# Nanobody edits at the interface with a DUF2590 family protein

The target is a DUF2590 family protein from Desulfobacterales.

Target sequence: MAMYLDLLIEDDDLVLDAGGNPVTITDRDVIAQDLVHMIREEGFLPPLVGNRNRGLVDRTKMMITLAVDNDVRIVPGSAAIDEVKPGEFYLRAETMDFGPIGFSLEV

Starting nanobody, numbered sequentially along the chain: QVQLVESGGGLVQAGGSLRLSCAASGITVSINSMAWYRQDPGKQRALVARISLMGITEYDDSVKGRFTISRDNAKNTVHLQMNSLKPEDTAVYYCNAFRYGPNPQYWGQGTQVTVSS

The two are predicted to dock like this:
């Protein structure tokens, strides 16, 4: 039984299956979708993506990890952001109940 | 324990100004989405202003240009500067801390703002 259940959202729209029914997501995928939404809505991405100011990028990374660590579904202190190549970032964290999650930080 | 404590409400004449303050303890305003809501008698609370973690602000259309939300991370406070007040702004104003998902929301006890004509 899934602890978290939600609808899959892409480009601000519901994703539908072949029968016209909303697609659902569960558990880790719900947590990841929520975190991606939070990161976008809180305004973290513009200062992070494509920015040449190392101080601003580093502070923004720290603010994102603190925000993620404060989600009740995330193990405190487990959030980290890797810069996989210049301007390209990946967030990883441990969920309290469903193991690790990760996703790219993209506009 | 989390507390949000509003202050700065009161009685003011139309056209006047008030500055509401929200002092937070038990949470850090720099890592929460912060907002002001207001409630008329018999109605649901309605968003007045919101400020994101990165300082992006959003206002109800009825208050744009007159109200300004701001955050002081060093003092762990949020403010609502209310200018050009109208009788229609009379309400109880609440400070809110919000995060996405099943994360707890927190509310203050509210502060009364009364604008006389």

All structures and outcomes here are computed predictions, and none is a laboratory measurement.

## 1. S52R + E58K

The candidate carrying S52R + E58K ranks better than the starting design. In the binder's CDR2, Ser52 hydrogen-bonds to the backbone of target Glu42. Arg52 instead bonds to the backbone of Glu41 and forms salt bridges with both helical glutamates. Binder Asn32 and Tyr100 also gain hydrogen bonds, to target Asn70 and Glu42 respectively. Position 58 makes no steady contact before or after, so charge pairing by Arg52 is the likelier cause, although it is not isolated. This candidate becomes the working design.

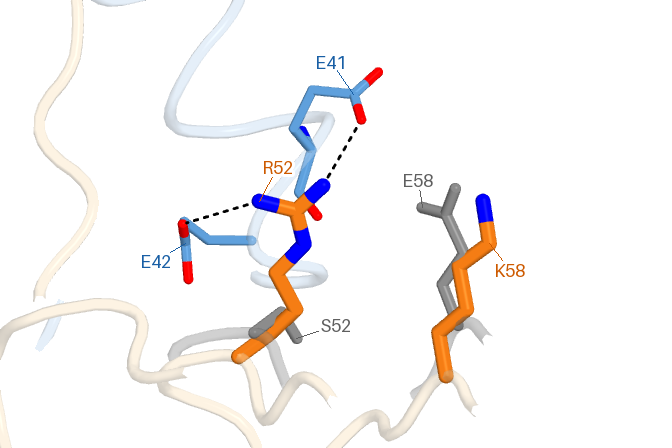
S52R + E58K near target Glu41 and Glu42, with old side chains in gray, new ones in orange and target residues in blue. Each close-up shows one of several predicted models, with close polar atoms joined by dashes; the discussion ignores those that don't recur across predictions.

## 2. I31L + N32Y

With I31L + N32Y in CDR1, the candidate ranks far worse. In the working design, Ile31 rests against target Leu66 and Asn70, and Asn32 hydrogen-bonds to Asn70. The candidate has no reliable predicted placement, so the altered branching at 31 cannot be separated from the added bulk at 32. Neither edit is kept.

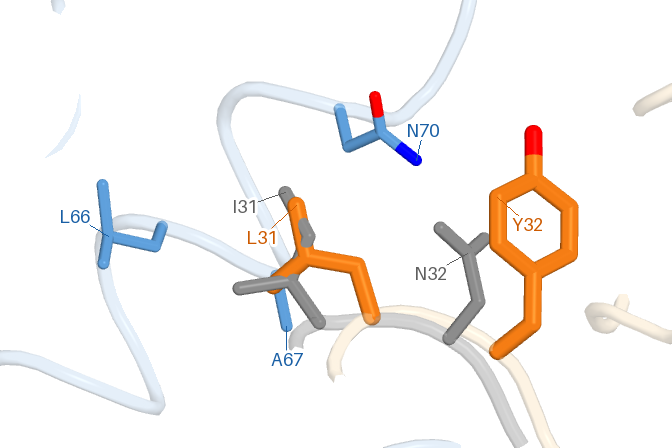
I31L + N32Y beside target Leu66, Ala67 and Asn70.

## 3. R52Y + P102Y

R52Y + P102Y is predicted to be strongly deleterious. Tyrosine cannot reproduce the salt bridges from Arg52 to target Glu41 and Glu42, and in CDR3 it replaces a rigid proline that lies against target Arg73. Either change could explain why the complex becomes uncertain, and both are dropped.

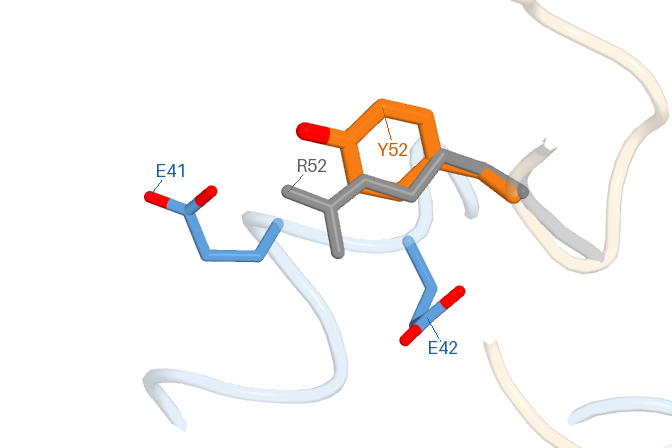
R52Y next to target Glu41 and Glu42.

## 4. S33K + Y100D

The pair S33K + Y100D ranks far below the working design and is discarded. Binder Ser33 only grazes target Glu42, whereas Tyr100 covers His37, Met38, Glu41 and Glu42. Aspartate removes that aromatic surface and would bring negative charge toward the glutamates. This plausibly explains the lack of a dependable pose, though Lys33 may contribute.

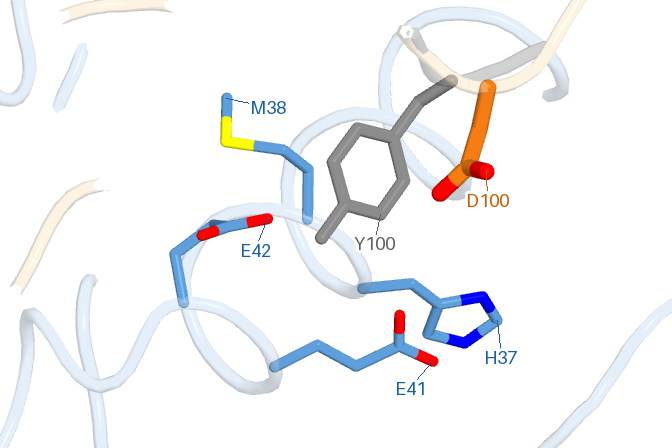
Y100D with target His37, Met38, Glu41 and Glu42.

## 5. G101P

G101P ranks worse. Glycine and proline at this CDR3 position both make only marginal contact with target Asp34 and Arg73, so the contacts do not explain the result. Proline may restrict a backbone that benefits from glycine's freedom. Gly101 stays.

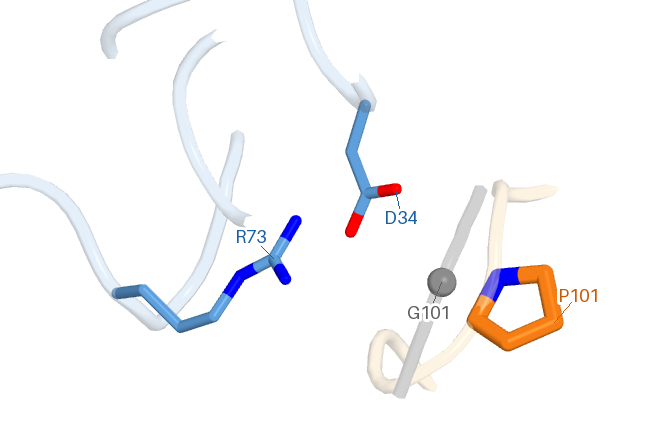
G101P near target Asp34 and Arg73.

## 6. N32R

On its own, N32R is predicted to be highly deleterious. Binder Asn32 hydrogen-bonds to target Asn70, while the arginine candidate cannot be placed with confidence. A long, charged side chain may fit poorly beside this neutral amide. The edit is not retained.

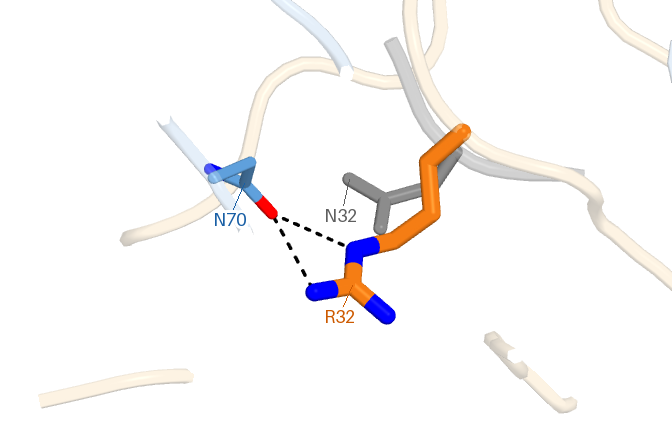
N32R beside target Asn70.

## 7. R99P + Y100H

The candidate with R99P + Y100H ranks much worse, and the working design stands. Binder Arg99 hydrogen-bonds to the backbone of target Asn70, and proline has no donor to offer. Histidine is smaller than Tyr100 and may not both cover the target helix and reach Glu42. No credible complex emerges to distinguish these effects.

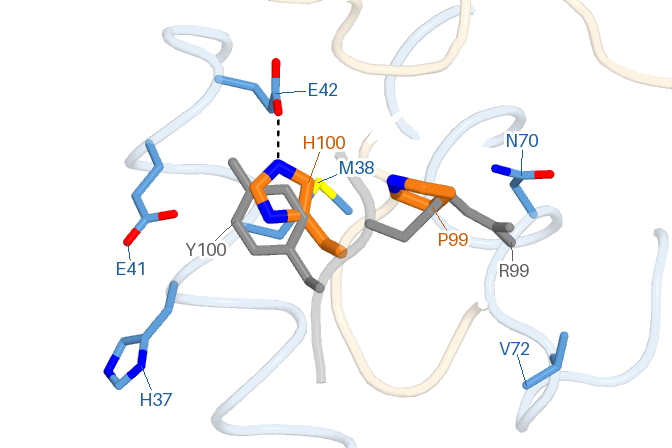
R99P + Y100H with target His37, Met38, Glu41, Glu42, Asn70 and Val72.

## 8. R52A + N103S

R52A + N103S also ranks far worse. Alanine removes the charge that pairs with target Glu41 and Glu42. In CDR3, serine shortens Asn103, which hydrogen-bonds to target Asp71 and the backbone of Val72. The prediction settles on no clear arrangement, possibly because separate polar anchors are disturbed together. Both edits are rejected.

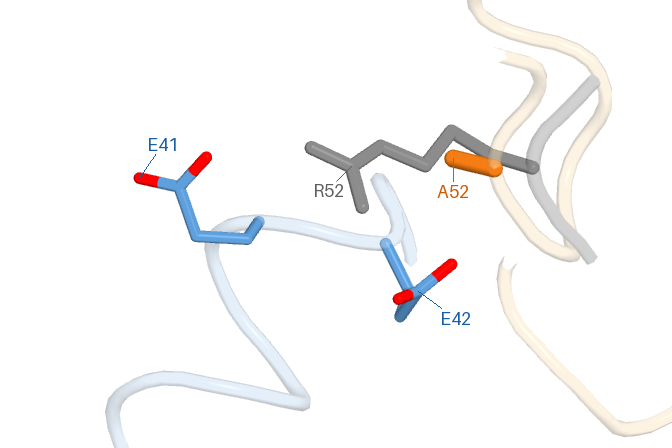
R52A near target Glu41 and Glu42.

## 9. R52S + R99A

For R52S + R99A, the predicted effect is severely deleterious. The edits remove the side chains that engage the target's glutamate pair and the backbone of Asn70, and the binder's position becomes uncertain. Serine at 52 supports an interface in the starting design, so its return may not be the whole explanation. The working design is unchanged.

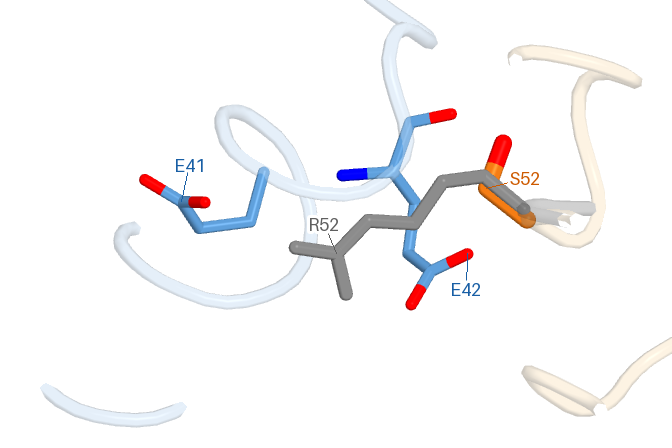
R52S by target Glu41 and Glu42, with the candidate overlaid on the working design's pose.

## 10. N32Y + R99A

Combining N32Y + R99A gives a candidate that ranks far better. Tyr32 keeps a hydrogen bond to target Asn70 and adds close packing against it, while Ala99 gives up the arginine's backbone bond and makes no steady contact.

Each edit has already appeared in a poorly ranked pair, so context matters. Removing Arg99 may make room for the tyrosine ring near Asn70, or Leu31 may be what harms candidate 2. Both edits enter the working design.

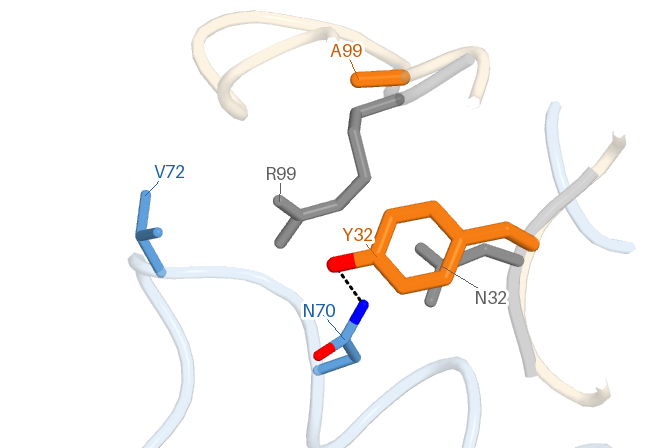
N32Y + R99A near target Asn70 and Val72.

## 11. Y32N

The reversion Y32N ranks far worse. With Ala99 in place, exchanging the ring that lies against target Asn70 for asparagine leaves no trustworthy pose. R99A alone therefore does not account for the previous gain. The Asn70 site appears to need a substantial partner, which tyrosine supplies once Arg99 is gone. Tyr32 is kept.

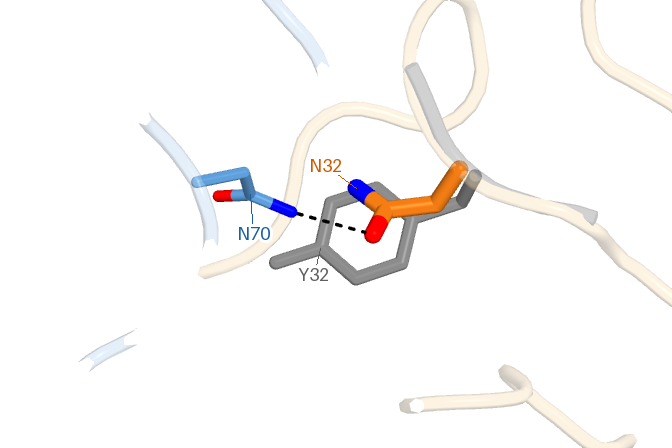
Y32N beside target Asn70.

## 12. S33Q + G101K

S33Q + G101K is predicted to be strongly deleterious. Both original residues are barely in contact, whereas Gln33 hydrogen-bonds to target Glu42 and Lys101 forms salt bridges with target Asp6 and Asp34. However, binder Asn103 trades its bond to Asp71 for one to the Asn70 backbone, and Arg52 and Met54 lose packing against Glu41 and Gly43 respectively. The longer side chains seem to gain their contacts by displacing more useful ones, and neither is adopted.

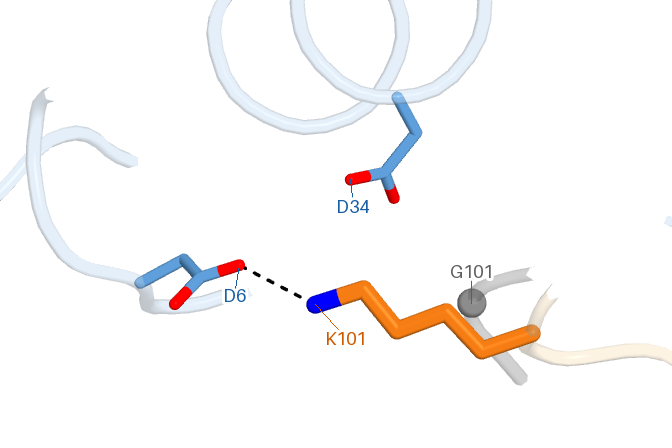
G101K with target Asp6 and Asp34.

## 13. I31W

With I31W, the candidate ranks worse. Binder Ile31 sits against target Asn70, but tryptophan only brushes Leu66 and Asn70, and neighboring Tyr32 loses its hydrogen bond. The indole is probably too bulky to settle against this helix without shifting CDR1. Ile31 remains.

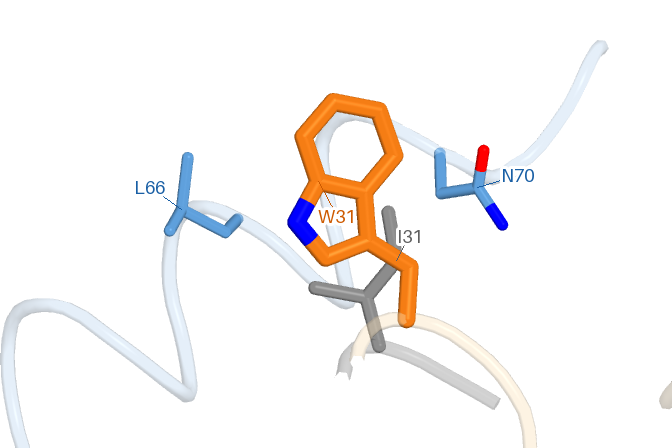
I31W near target Leu66 and Asn70.

## 14. R52K + P102Q

R52K + P102Q ranks far worse and is set aside. Lysine preserves the positive charge but lacks the broad guanidinium group with which Arg52 spans target Glu41 and Glu42. Glutamine loosens the backbone where Pro102 meets target Arg73. The modelled complex is unreliable, and the pairing leaves open whether lysine alone would serve.

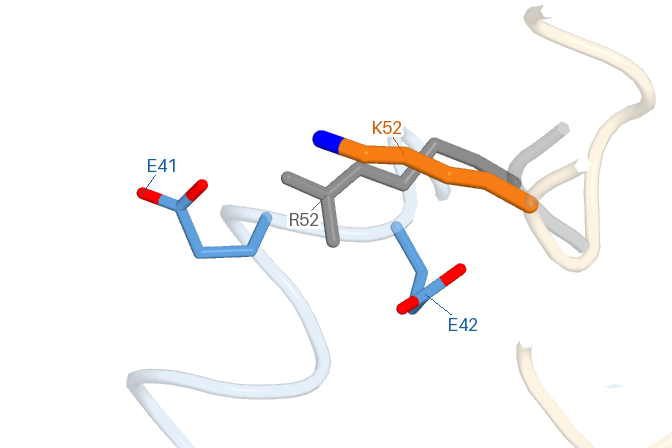
R52K next to target Glu41 and Glu42.

## 15. P104I

The single edit P104I is predicted to be highly deleterious, so Pro104 stays. This CDR3 proline makes only slight contact with target Val72, yet its replacement leaves the binder without a well-defined placement. Direct contacts do not explain so large an effect. The proline may instead shape the loop that presents Asn103.

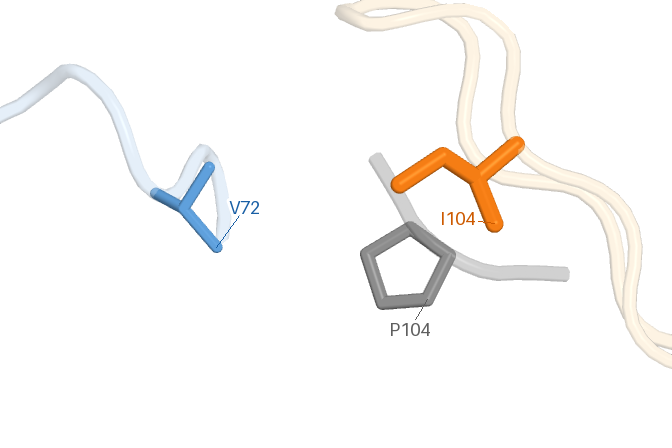
P104I beside target Val72.

## 16. L53A

L53A ranks better. In CDR2, Ala53 preserves leucine's backbone hydrogen bond to target Glu42 and its contact with Glu42 and Phe44. Meanwhile, binder Ile31 gains packing against target Ala67, and Ser33 hydrogen-bonds to Glu42 through both backbone and side chain. The smaller residue appears to let CDR1 seat more closely. Ala53 joins the working design.

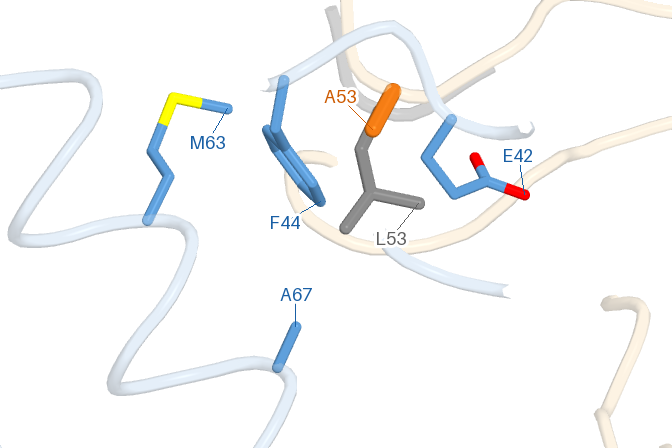
L53A with target Glu42, Phe44, Met63 and Ala67.

## 17. S30L + I56Y

S30L + I56Y is predicted to be essentially neutral. Binder Ser30 and Ile56 only skim target Met63 and Gly43 respectively, and Leu30 and Tyr56 turn these into fuller contacts. Extra packing at these apparently peripheral sites brings no clear advantage, so the edits are not carried forward.

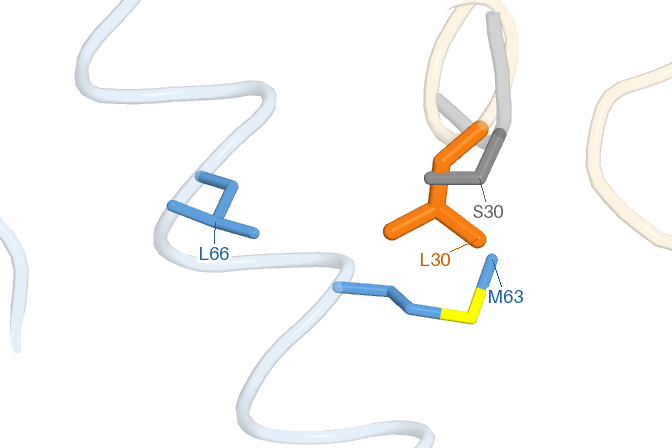
S30L near target Met63 and Leu66.

## 18. I56S + N103S

The candidate bearing I56S + N103S ranks far worse. Binder Ile56 has little contact with target Gly43, whereas Asn103 hydrogen-bonds to Asp71 and the Val72 backbone. Serine may be too short to bridge that target loop, making N103S the likelier reason that no convincing pose is found, although it is never tested alone. Neither edit is kept.

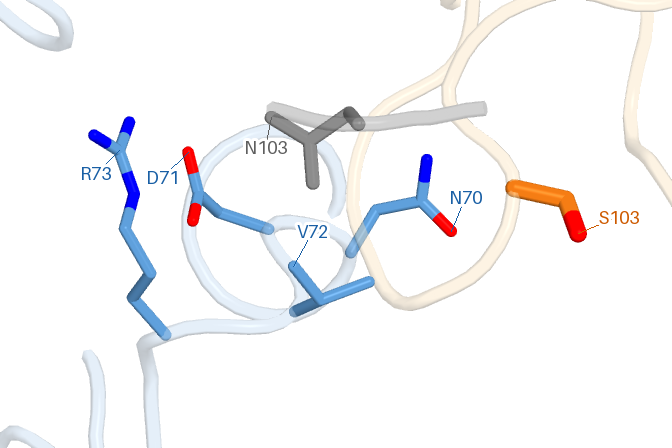
N103S by target Asn70, Asp71, Val72 and Arg73, with the candidate overlaid on the working design's pose.

## Final design and target preferences

Candidate 16 is the best overall, carrying N32Y + S52R + L53A + E58K + R99A. It ranks far better than the starting design and has a confidently predicted interface.

Final sequence: QVQLVESGGGLVQAGGSLRLSCAASGITVSIYSMAWYRQDPGKQRALVARIRAMGITKYDDSVKGRFTISRDNAKNTVHLQMNSLKPEDTAVYYCNAFAYGPNPQYWGQGTQVTVSS

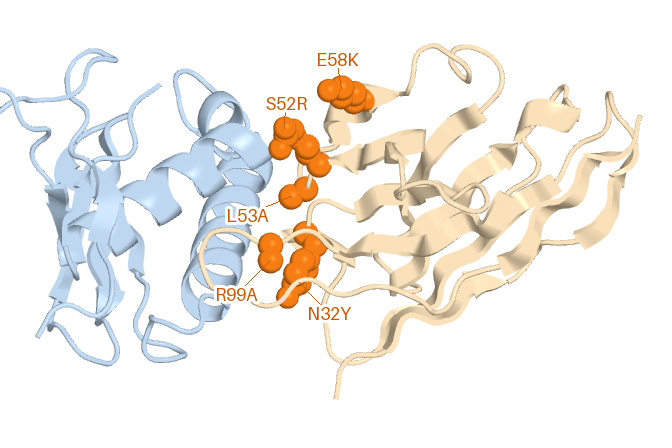
The whole final complex, with the target in pale blue, the binder in pale orange and side chains that differ from the start as orange spheres.

The predictions favor a binder organized around target Glu41 and Glu42. Arginine at binder position 52 pairs with both, a small residue at 53 appears to let Ser33 reach Glu42, and aromatic Tyr100 bonds to Glu42 while covering His37 and Met38. Met54, which is never varied, adds a backbone bond to Glu42 and nonpolar contact with Phe44, Pro47 and Met63.

Around target Leu66, Ala67 and Asn70, the favored arrangement is a moderately sized, branched hydrophobe at 31 and tyrosine at 32, accompanied by alanine at 99. The adjoining Asp71 to Arg73 loop is met by the amide of Asn103, within a CDR3 that retains Gly101, Pro102 and Pro104.

The predictions argue against tryptophan at 31, arginine at 32, asparagine at 32 alongside Ala99, proline at 101 and isoleucine at 104. Every candidate that replaces Arg52, Tyr100, Pro102 or Asn103 also fares poorly, though always with a second edit present. Added bulk at 30 and 56 offers no clear gain, and new polar contacts are best avoided when they displace the existing ones to Glu41 and Asp71.